# Fitting a helical minibinder to a Streptomyces nucleotidyl transferase

A loop phenylalanine is the most distinctive residue of this site on a Streptomyces nucleotidyl transferase of the AbiEii/AbiGii toxin family. The starting binder, 67 residues long, laid two helices against it. All structures and outcomes here were computed, with each effect judged by comparing predicted interfaces, and nothing was measured.

Target sequence: MDDLHRQLIRIGLDALAEDYGYALAGGYAVQAHRIVNRVSDDVDLFAPFGRASREMEQAAERITTAYEAAGYTVEQVHLTPTYTRLNVTDAALGAQSKVELVAEFLHHTPVDSDLGPVLHRDDVASGKTSALFTRAEVRDAIDVAG

Starting binder: SSEEREEMRELEREERRLLRKFDELMAQVEEFYETGGKTPYTLEELRERFREFKREYRSFLRRIRRV

The two are predicted to dock like this:
Amino acid sequence: MDDLHRQLIRIGLDALAEDYGYALAGGYAVQAHRIVNRVSDDVDLFAPFGRASREMEQAAERITTAYEAAGYTVEQVHLTPTYTRLNVTDAALGAQSKVELVAEFLHHTPVDSDLGPVLHRDDVASGKTSALFTRAEVRDAIDVAG
Amino acid sequence: SSEEREEMRELEREERRLLRKFDELMAQVEEFYETGGKTPYTLEELRERFREFKREYRSFLRRIRRV
């Protein structure tokens, strides 16, 4: 992982992990679990669907402010209730990266890393999720949503 | 382009529909448990509706991430 993406992940999770529930997902989460040894050009941050879909605008503003405070230029390409896409530019290096915020259905607690929380490997690898539908699962979804 | 802008508007409409559908589904699940299952639908029907919803949402995500 190059220094740009490491920095974008660290700053992004510092801004969004505790207050908004975001964790590292996508190619760098796959790499962190040693599932595939492929470099990614994108930073993907996921949070639980009910919470993220109600807080997306606030989360997008928080991470944008954090990147700008660190000296990056940020272009907000898309912002919807479930999805944000940012283009983040390091003018000093002439480098750019896409950063995405995604509301998703997550079934396991993220694991800690030196960069911040990372999706559990069963959430990273899974295109299919357990359909266990308990009262606790409903209550969690409703409470996070509001 | 105008074609991309139209696609984005369609995706935003689909997103609003999905969010309403999720809220309705969660309300039905809550009713199921509050009534002790005295609803016109079973727990397994609710699980199937949620699986279908997740398939629709994943299709939506794939589309919006390409725009």

That phenylalanine, target Phe105, shared a hydrophobic patch with target Phe49, covered by binder Phe22, Phe53 and Tyr57. Each variant was compared with the parent sequence, meaning the best design up to that point.

## The central aromatic patch and its flanks

The variant with asparagine in place of Asp23 and glutamine in place of Arg47 was predicted to be a much weaker binder than the parent sequence. Binder Asp23, on the first helix, had no stable target contact, while Arg47, on the second, had rested against target Phe133. The variant could not be docked reliably, leaving the cause unclear.

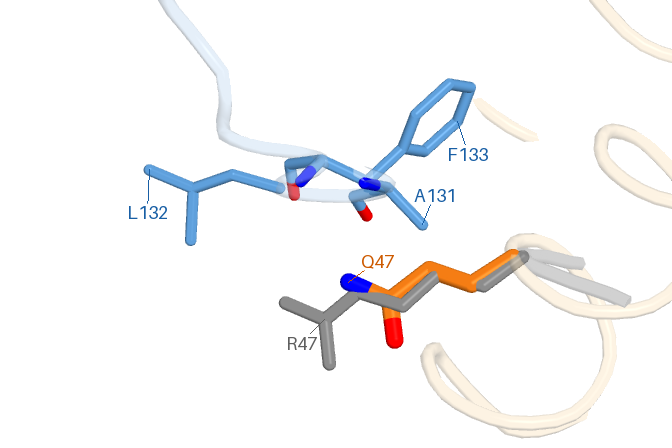
Glutamine in place of Arg47 near target Ala131, Leu132 and Phe133, overlaid on the earlier pose, with the old side chain gray, the new one orange and target residues blue. Each close-up shows one of several predicted models, with close polar atoms joined by dashes; the text goes by what most predictions agree on, which may be fewer bonds.

Histidine in place of Asp23 with phenylalanine in place of Tyr57 probably lowered affinity sharply, per the model. Position 23 stayed clear of the target. Tyr57, on the second helix, had touched target Phe49, Thr82, Ala103 and Phe105 and hydrogen bonded to the Ala103 backbone. Phenylalanine kept only Phe49 and Thr82. The missing hydroxyl was a plausible cause, though it was not isolated.

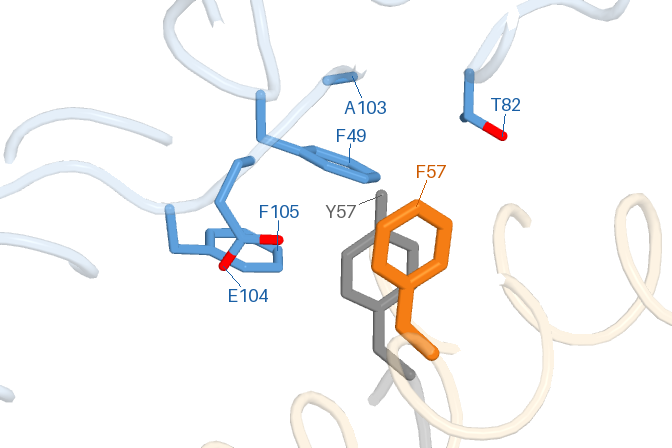
Phenylalanine in place of Tyr57, with target Phe49, Thr82, Ala103 and Phe105.

Against the parent sequence, valine in place of Glu15 with tryptophan in place of Arg65 greatly lowered predicted affinity. Glu15, on the first helix, had hydrogen bonded to target Thr80 and Thr82. Arg65, ending the second, had formed salt bridges with target Asp44 and Glu100. Neither replacement could supply that chemistry, and the binder changed pose, with Val15 by target Phe105 and Leu132, and Trp65 by target Thr80 and Pro81.

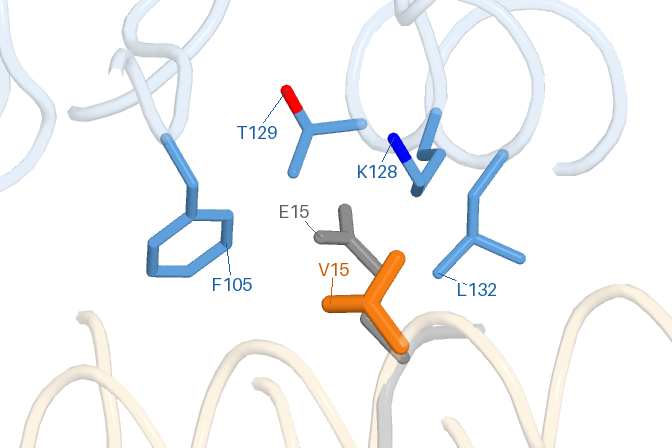
Valine in place of Glu15 near target Phe105, Lys128, Thr129 and Leu132, with the old binder overlaid on the new pose.

The variant with arginine in place of Phe22 and leucine in place of Tyr33 was modelled as a far weaker binder. On the first helix, Phe22 had met target Phe49 and Phe105, whereas arginine reached only Phe49. Tyr33 had hydrogen bonded to the backbone of target Phe133, whereas leucine lay against target Ala141 and Ile142. A charge on the aromatic patch or the lost bond could each have been costly.

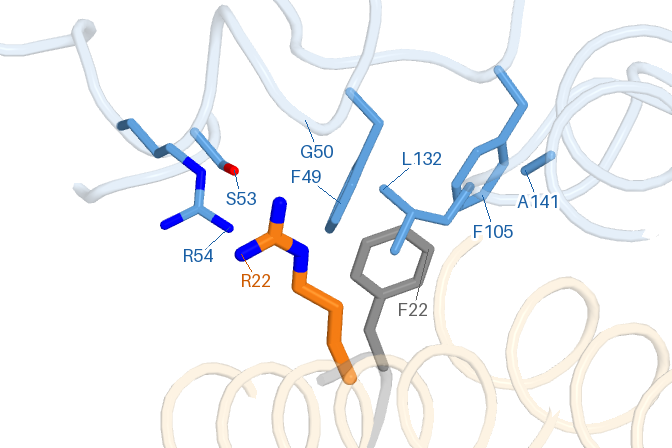
Arginine in place of Phe22, with target Phe49 and Phe105 among its surroundings.

Asparagine in place of Asp23 with phenylalanine in place of Leu61 probably cut affinity heavily, according to the model. Asn23 made no lasting contact. Phe61, on the second helix, kept leucine's contact with target Val102 and added target Tyr83, so the contacts did not explain the drop. Every variant altering Asp23 had fared poorly, but always with a second substitution.

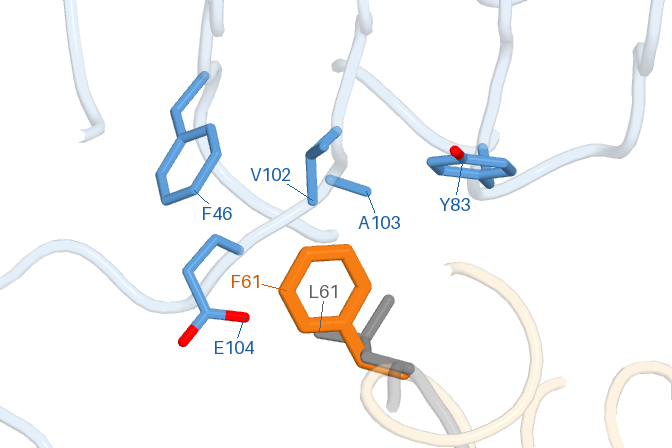
Phenylalanine in place of Leu61, with target Tyr83 and Val102 among nearby residues.

Isoleucine in place of Lys54 raised predicted affinity above the baseline. Lysine, midway along the second helix, had leaned on target Phe105 and hydrogen bonded to target Thr129. Isoleucine gave up that bond and touched target Phe105 and Ser130, while binder Phe50 lost touch with Phe105. A compact hydrophobic side chain presumably suited the ring better than a flexible, charged one. Ile54 entered the parent sequence.

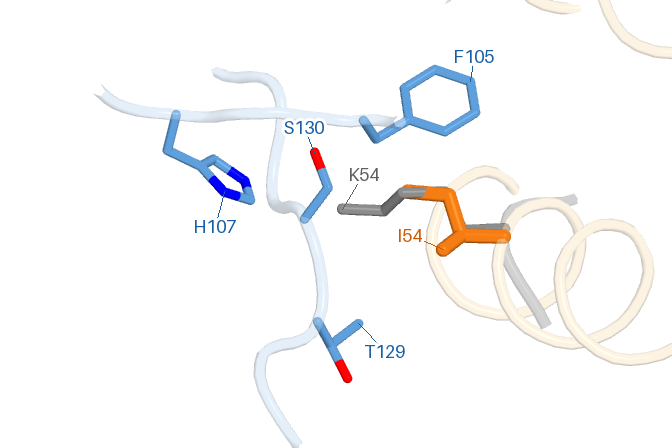
Isoleucine in place of Lys54, with target Phe105, Thr129 and Ser130.

The variant with aspartate in place of Glu30 and phenylalanine in place of Tyr57 was predicted to be a weaker binder. Position 30, on the first helix, had no persistent contact either way. Phe57 retained all of tyrosine's packing this time but lacked the bond to the target Ala103 backbone, which again suggested that the hydroxyl mattered.

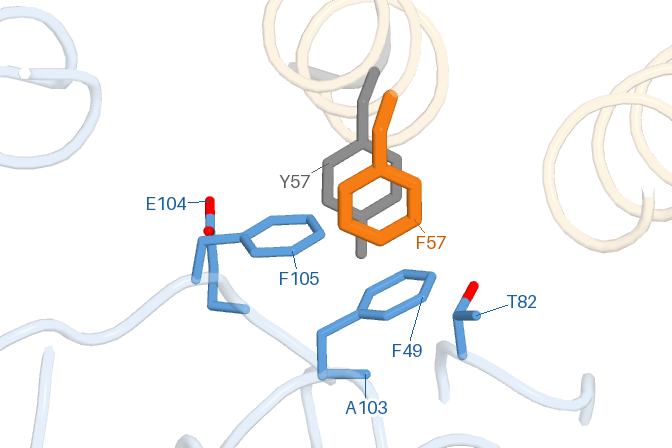
Phenylalanine in place of Tyr57 among target Phe49, Thr82, Ala103 and Phe105.

## The threonines at the strand edge

Per the model, valine in place of Glu15 with glutamine in place of Arg66 probably reduced affinity greatly. Binder Arg66, near the C terminus, had only grazed target Arg85, while Glu15 had bonded to target Thr80 and to both the side chain and backbone of Thr82. No dependable pose emerged, and the missing carboxylate was the likelier reason.

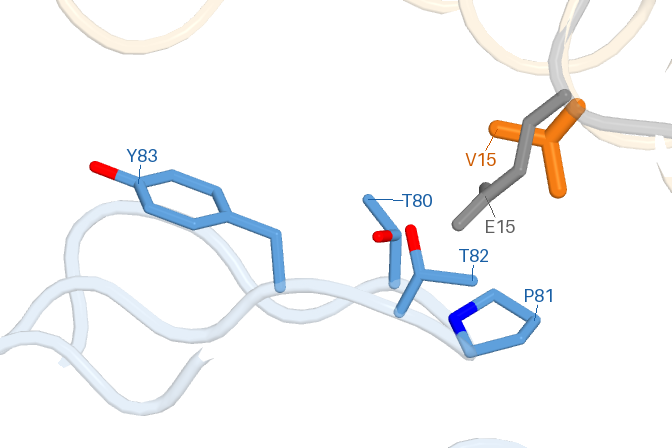
Valine in place of Glu15, overlaid on the earlier pose by target Thr80, Pro81 and Thr82.

Relative to the parent sequence, tyrosine in place of Glu15 with methionine in place of Arg66 lowered computed affinity steeply. The pose was again uncertain. Tyrosine can hydrogen bond, but its bulky ring and lone hydroxyl were probably a poor match for threonines that had engaged a carboxylate. Glu15 was never changed alone, so this remained an inference.

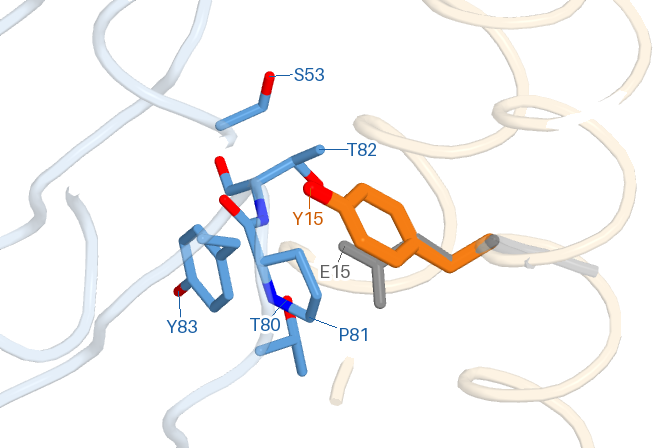
Tyrosine in place of Glu15, overlaid on the earlier pose by target Thr80, Pro81, Thr82 and Tyr83.

## Along the second helix

The variant with methionine in place of Phe50 and leucine in place of Val67 was predicted to be a stronger binder. Phe50 had by now been resting on target Leu132, while methionine held no regular contact. Leu67, at the binder's tail, brushed target His78 and Arg85 just as valine had. These contacts did not account for the gain, and both substitutions were carried forward.

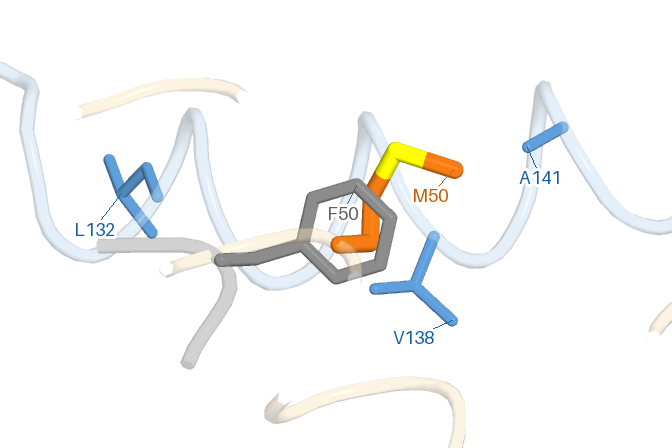
Methionine in place of Phe50, with target Leu132, Val138 and Ala141.

Glutamate in place of Arg51 with tryptophan in place of Phe60 probably boosted affinity, per the model. Arg51 had lacked a stable partner, and glutamate only skimmed target Thr129. Phe60 had scarcely reached target Thr82, whereas the larger tryptophan settled against target Tyr83. That aromatic contact was an appealing explanation, though the effects were not separated. Both joined the parent sequence.

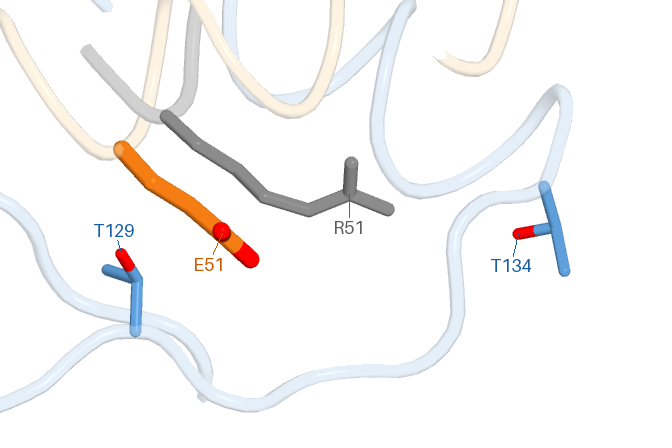
Glutamate in place of Arg51, with target Thr129 and Thr134.

## The loop around target Phe133

Glutamate in place of Arg47 kept predicted affinity near the new baseline, and was not adopted. It lay against target Phe133 as arginine had, suggesting that this contact relied on the side chain's carbon stem more than its charge. Binder Arg58 lost its hydrogen bond to the target Gly127 backbone without evident cost.

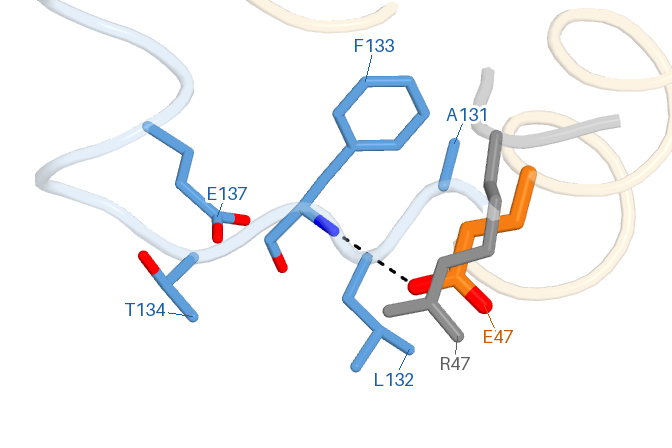
Glutamate in place of Arg47, with target Ala131, Leu132, Phe133 and Glu137.

The variant with lysine in place of Leu43 was about the same as the parent sequence in modelled binding. Leucine, early in the second helix, had sat against target Phe133, which lysine hardly reached. Binder Met26 picked up target Ile142. The leucine contact seemed dispensable, but with no gain, Leu43 stayed.

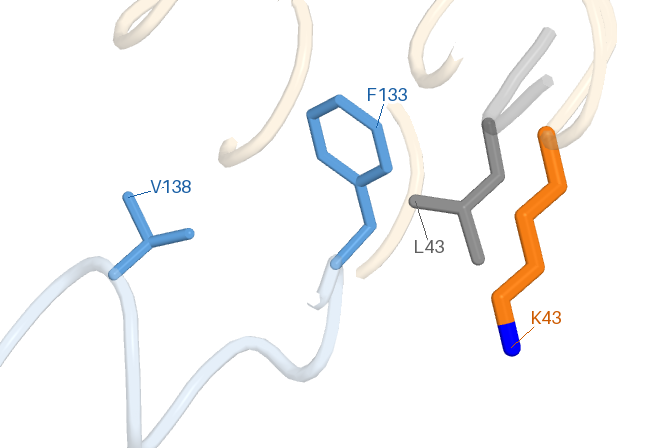
Lysine in place of Leu43, with target Phe133 and Val138.

Arginine in place of Leu43 with phenylalanine in place of Tyr57 probably lowered affinity, by the model's estimate. Arginine only grazed target Phe133, much like the tolerated lysine. Phe57 again kept its packing but could not bond to the target Ala103 backbone, making it the more likely cause.

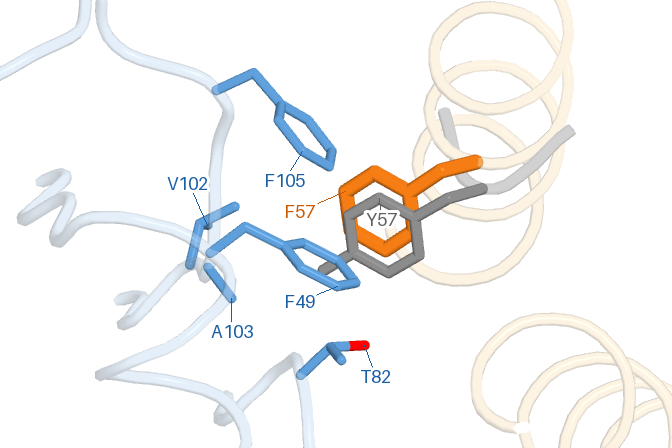
Phenylalanine in place of Tyr57, with target Phe49, Thr82, Val102, Ala103 and Phe105.

## Target Glu104, Tyr83 and the Thr129 loop

Compared with the parent sequence, isoleucine in place of Arg58 with phenylalanine in place of Ile64 lowered predicted affinity by a large margin. Arg58 had formed a salt bridge with target Glu104 and bonded to the backbones of target Phe105 and Gly127, whereas isoleucine merely brushed target Thr129. Phe64 kept target Tyr83 and reached target His78 and Thr80, but lacked Ile64's backbone bond to target Arg85.

Binder Trp60 also lost its contact with target Tyr83, and binder Glu15 its packing against target Thr82. Both the missing charge and crowding by the new ring may have contributed.

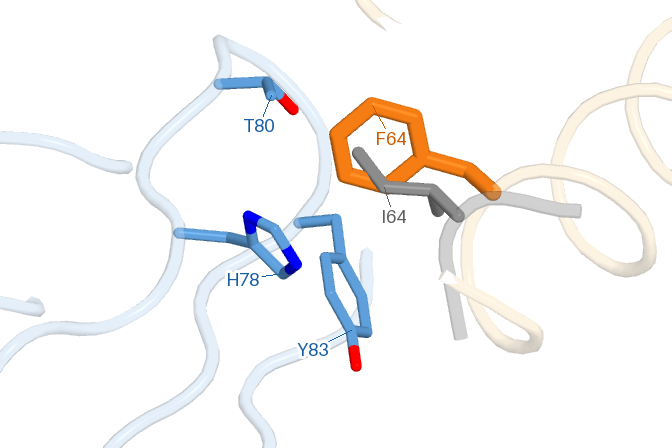
Phenylalanine in place of Ile64, with target His78, Thr80 and Tyr83.

The variant with serine in place of Glu51 was essentially unchanged in predicted binding, and was set aside. Serine turned a faint contact with target Thr129 into a hydrogen bond to its backbone, while binder Arg58 lost its bond to target Gly127. The changes may have offset each other, or both may have mattered little.

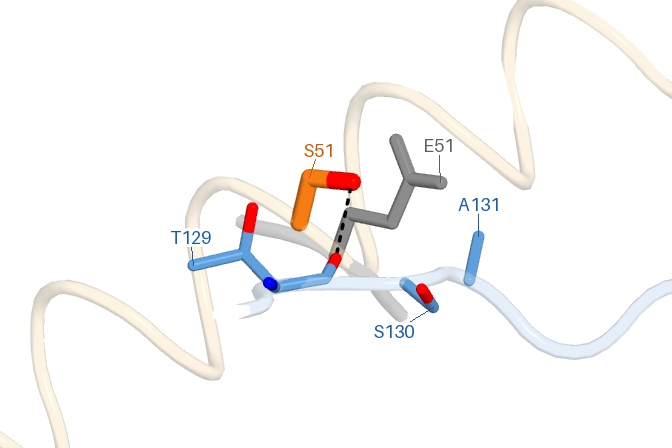
Serine in place of Glu51, with target Thr129, Ser130 and Ala131.

Glutamine in place of Arg47, now alone, probably left affinity unaltered, per the model. It traded arginine's packing on target Phe133 for light contact with target Ala131, Leu132 and Phe133, and binder Arg58 lost its bonds to the target Phe105 and Gly127 backbones. This tolerance cast suspicion on Asn23 in the first variant, although the parent sequence had since changed. Arg47 was retained.

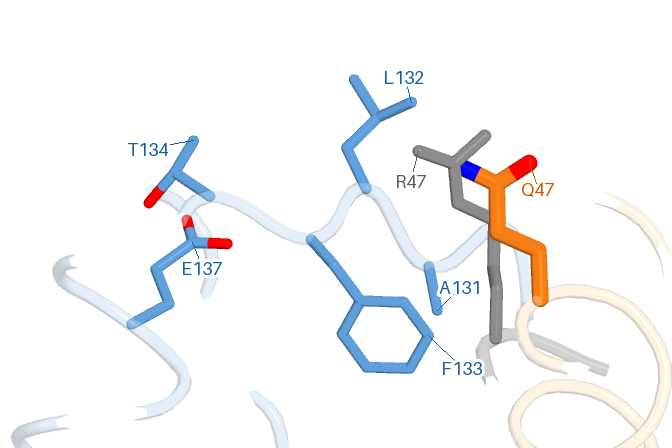
Glutamine in place of Arg47, with target Ala131, Leu132, Phe133 and Thr134.

Valine in place of Leu43 with isoleucine in place of Glu51 held computed affinity around baseline, and neither was kept. Position 43 exchanged target Phe133 for target Arg135, and Ile51 met target Ala131 instead of skimming Thr129. Binder Arg47 gained a bond to the target Ala131 backbone, while Arg58 again lost its bond to target Gly127. This flank appeared to accept several arrangements about equally.

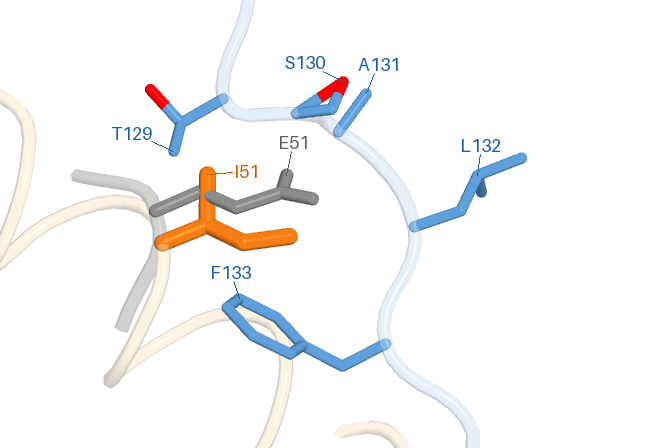
Isoleucine in place of Glu51, with target Thr129, Ala131 and Phe133.

## The whole interface

The best design carried methionine in place of Phe50, glutamate in place of Arg51, isoleucine in place of Lys54, tryptophan in place of Phe60 and leucine in place of Val67. It was predicted to bind far better than the starting binder, with a confidently modelled interface.

Final binder: SSEEREEMRELEREERRLLRKFDELMAQVEEFYETGGKTPYTLEELRERMEEFIREYRSWLRRIRRL

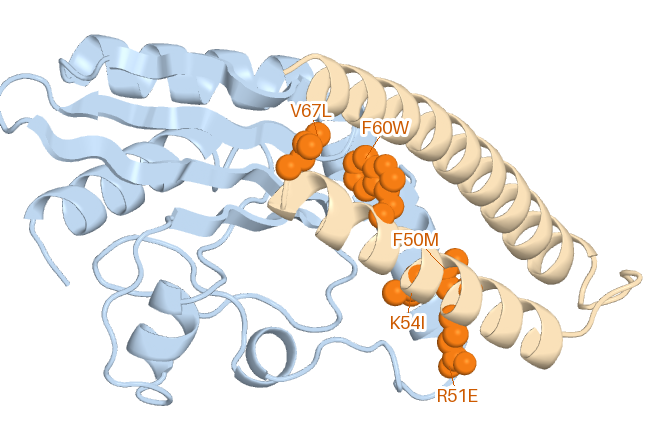
The final complex, with the target pale blue, the binder pale orange and the side chains that differ from the start as orange spheres.

The predictions favored hydrophobic cover for target Phe49 and Phe105, supplied by binder Phe22, Phe53, Ile54 and Tyr57. Isoleucine at 54 was the only gain traced to a single substitution. Tryptophan at 60, against target Tyr83, was favored together with Glu51.

Around that core, they favored specific polar partners: a carboxylate at binder position 15 for target Thr80 and Thr82, a tyrosine hydroxyl at 57 for the target Ala103 backbone, arginine at 58 for target Glu104, and arginine at 65 for target Asp44 and Glu100. The evidence for each came from paired substitutions. Binder positions 43, 47 and 51 tolerated varied chemistry.

The predictions argued against replacing those polar partners with hydrophobic residues. With the same caveat about pairing, they also disfavored a charge at binder position 22, leucine at 33, phenylalanine at 61 or 64, and changes to Asp23, even though it had no stable contact with the target.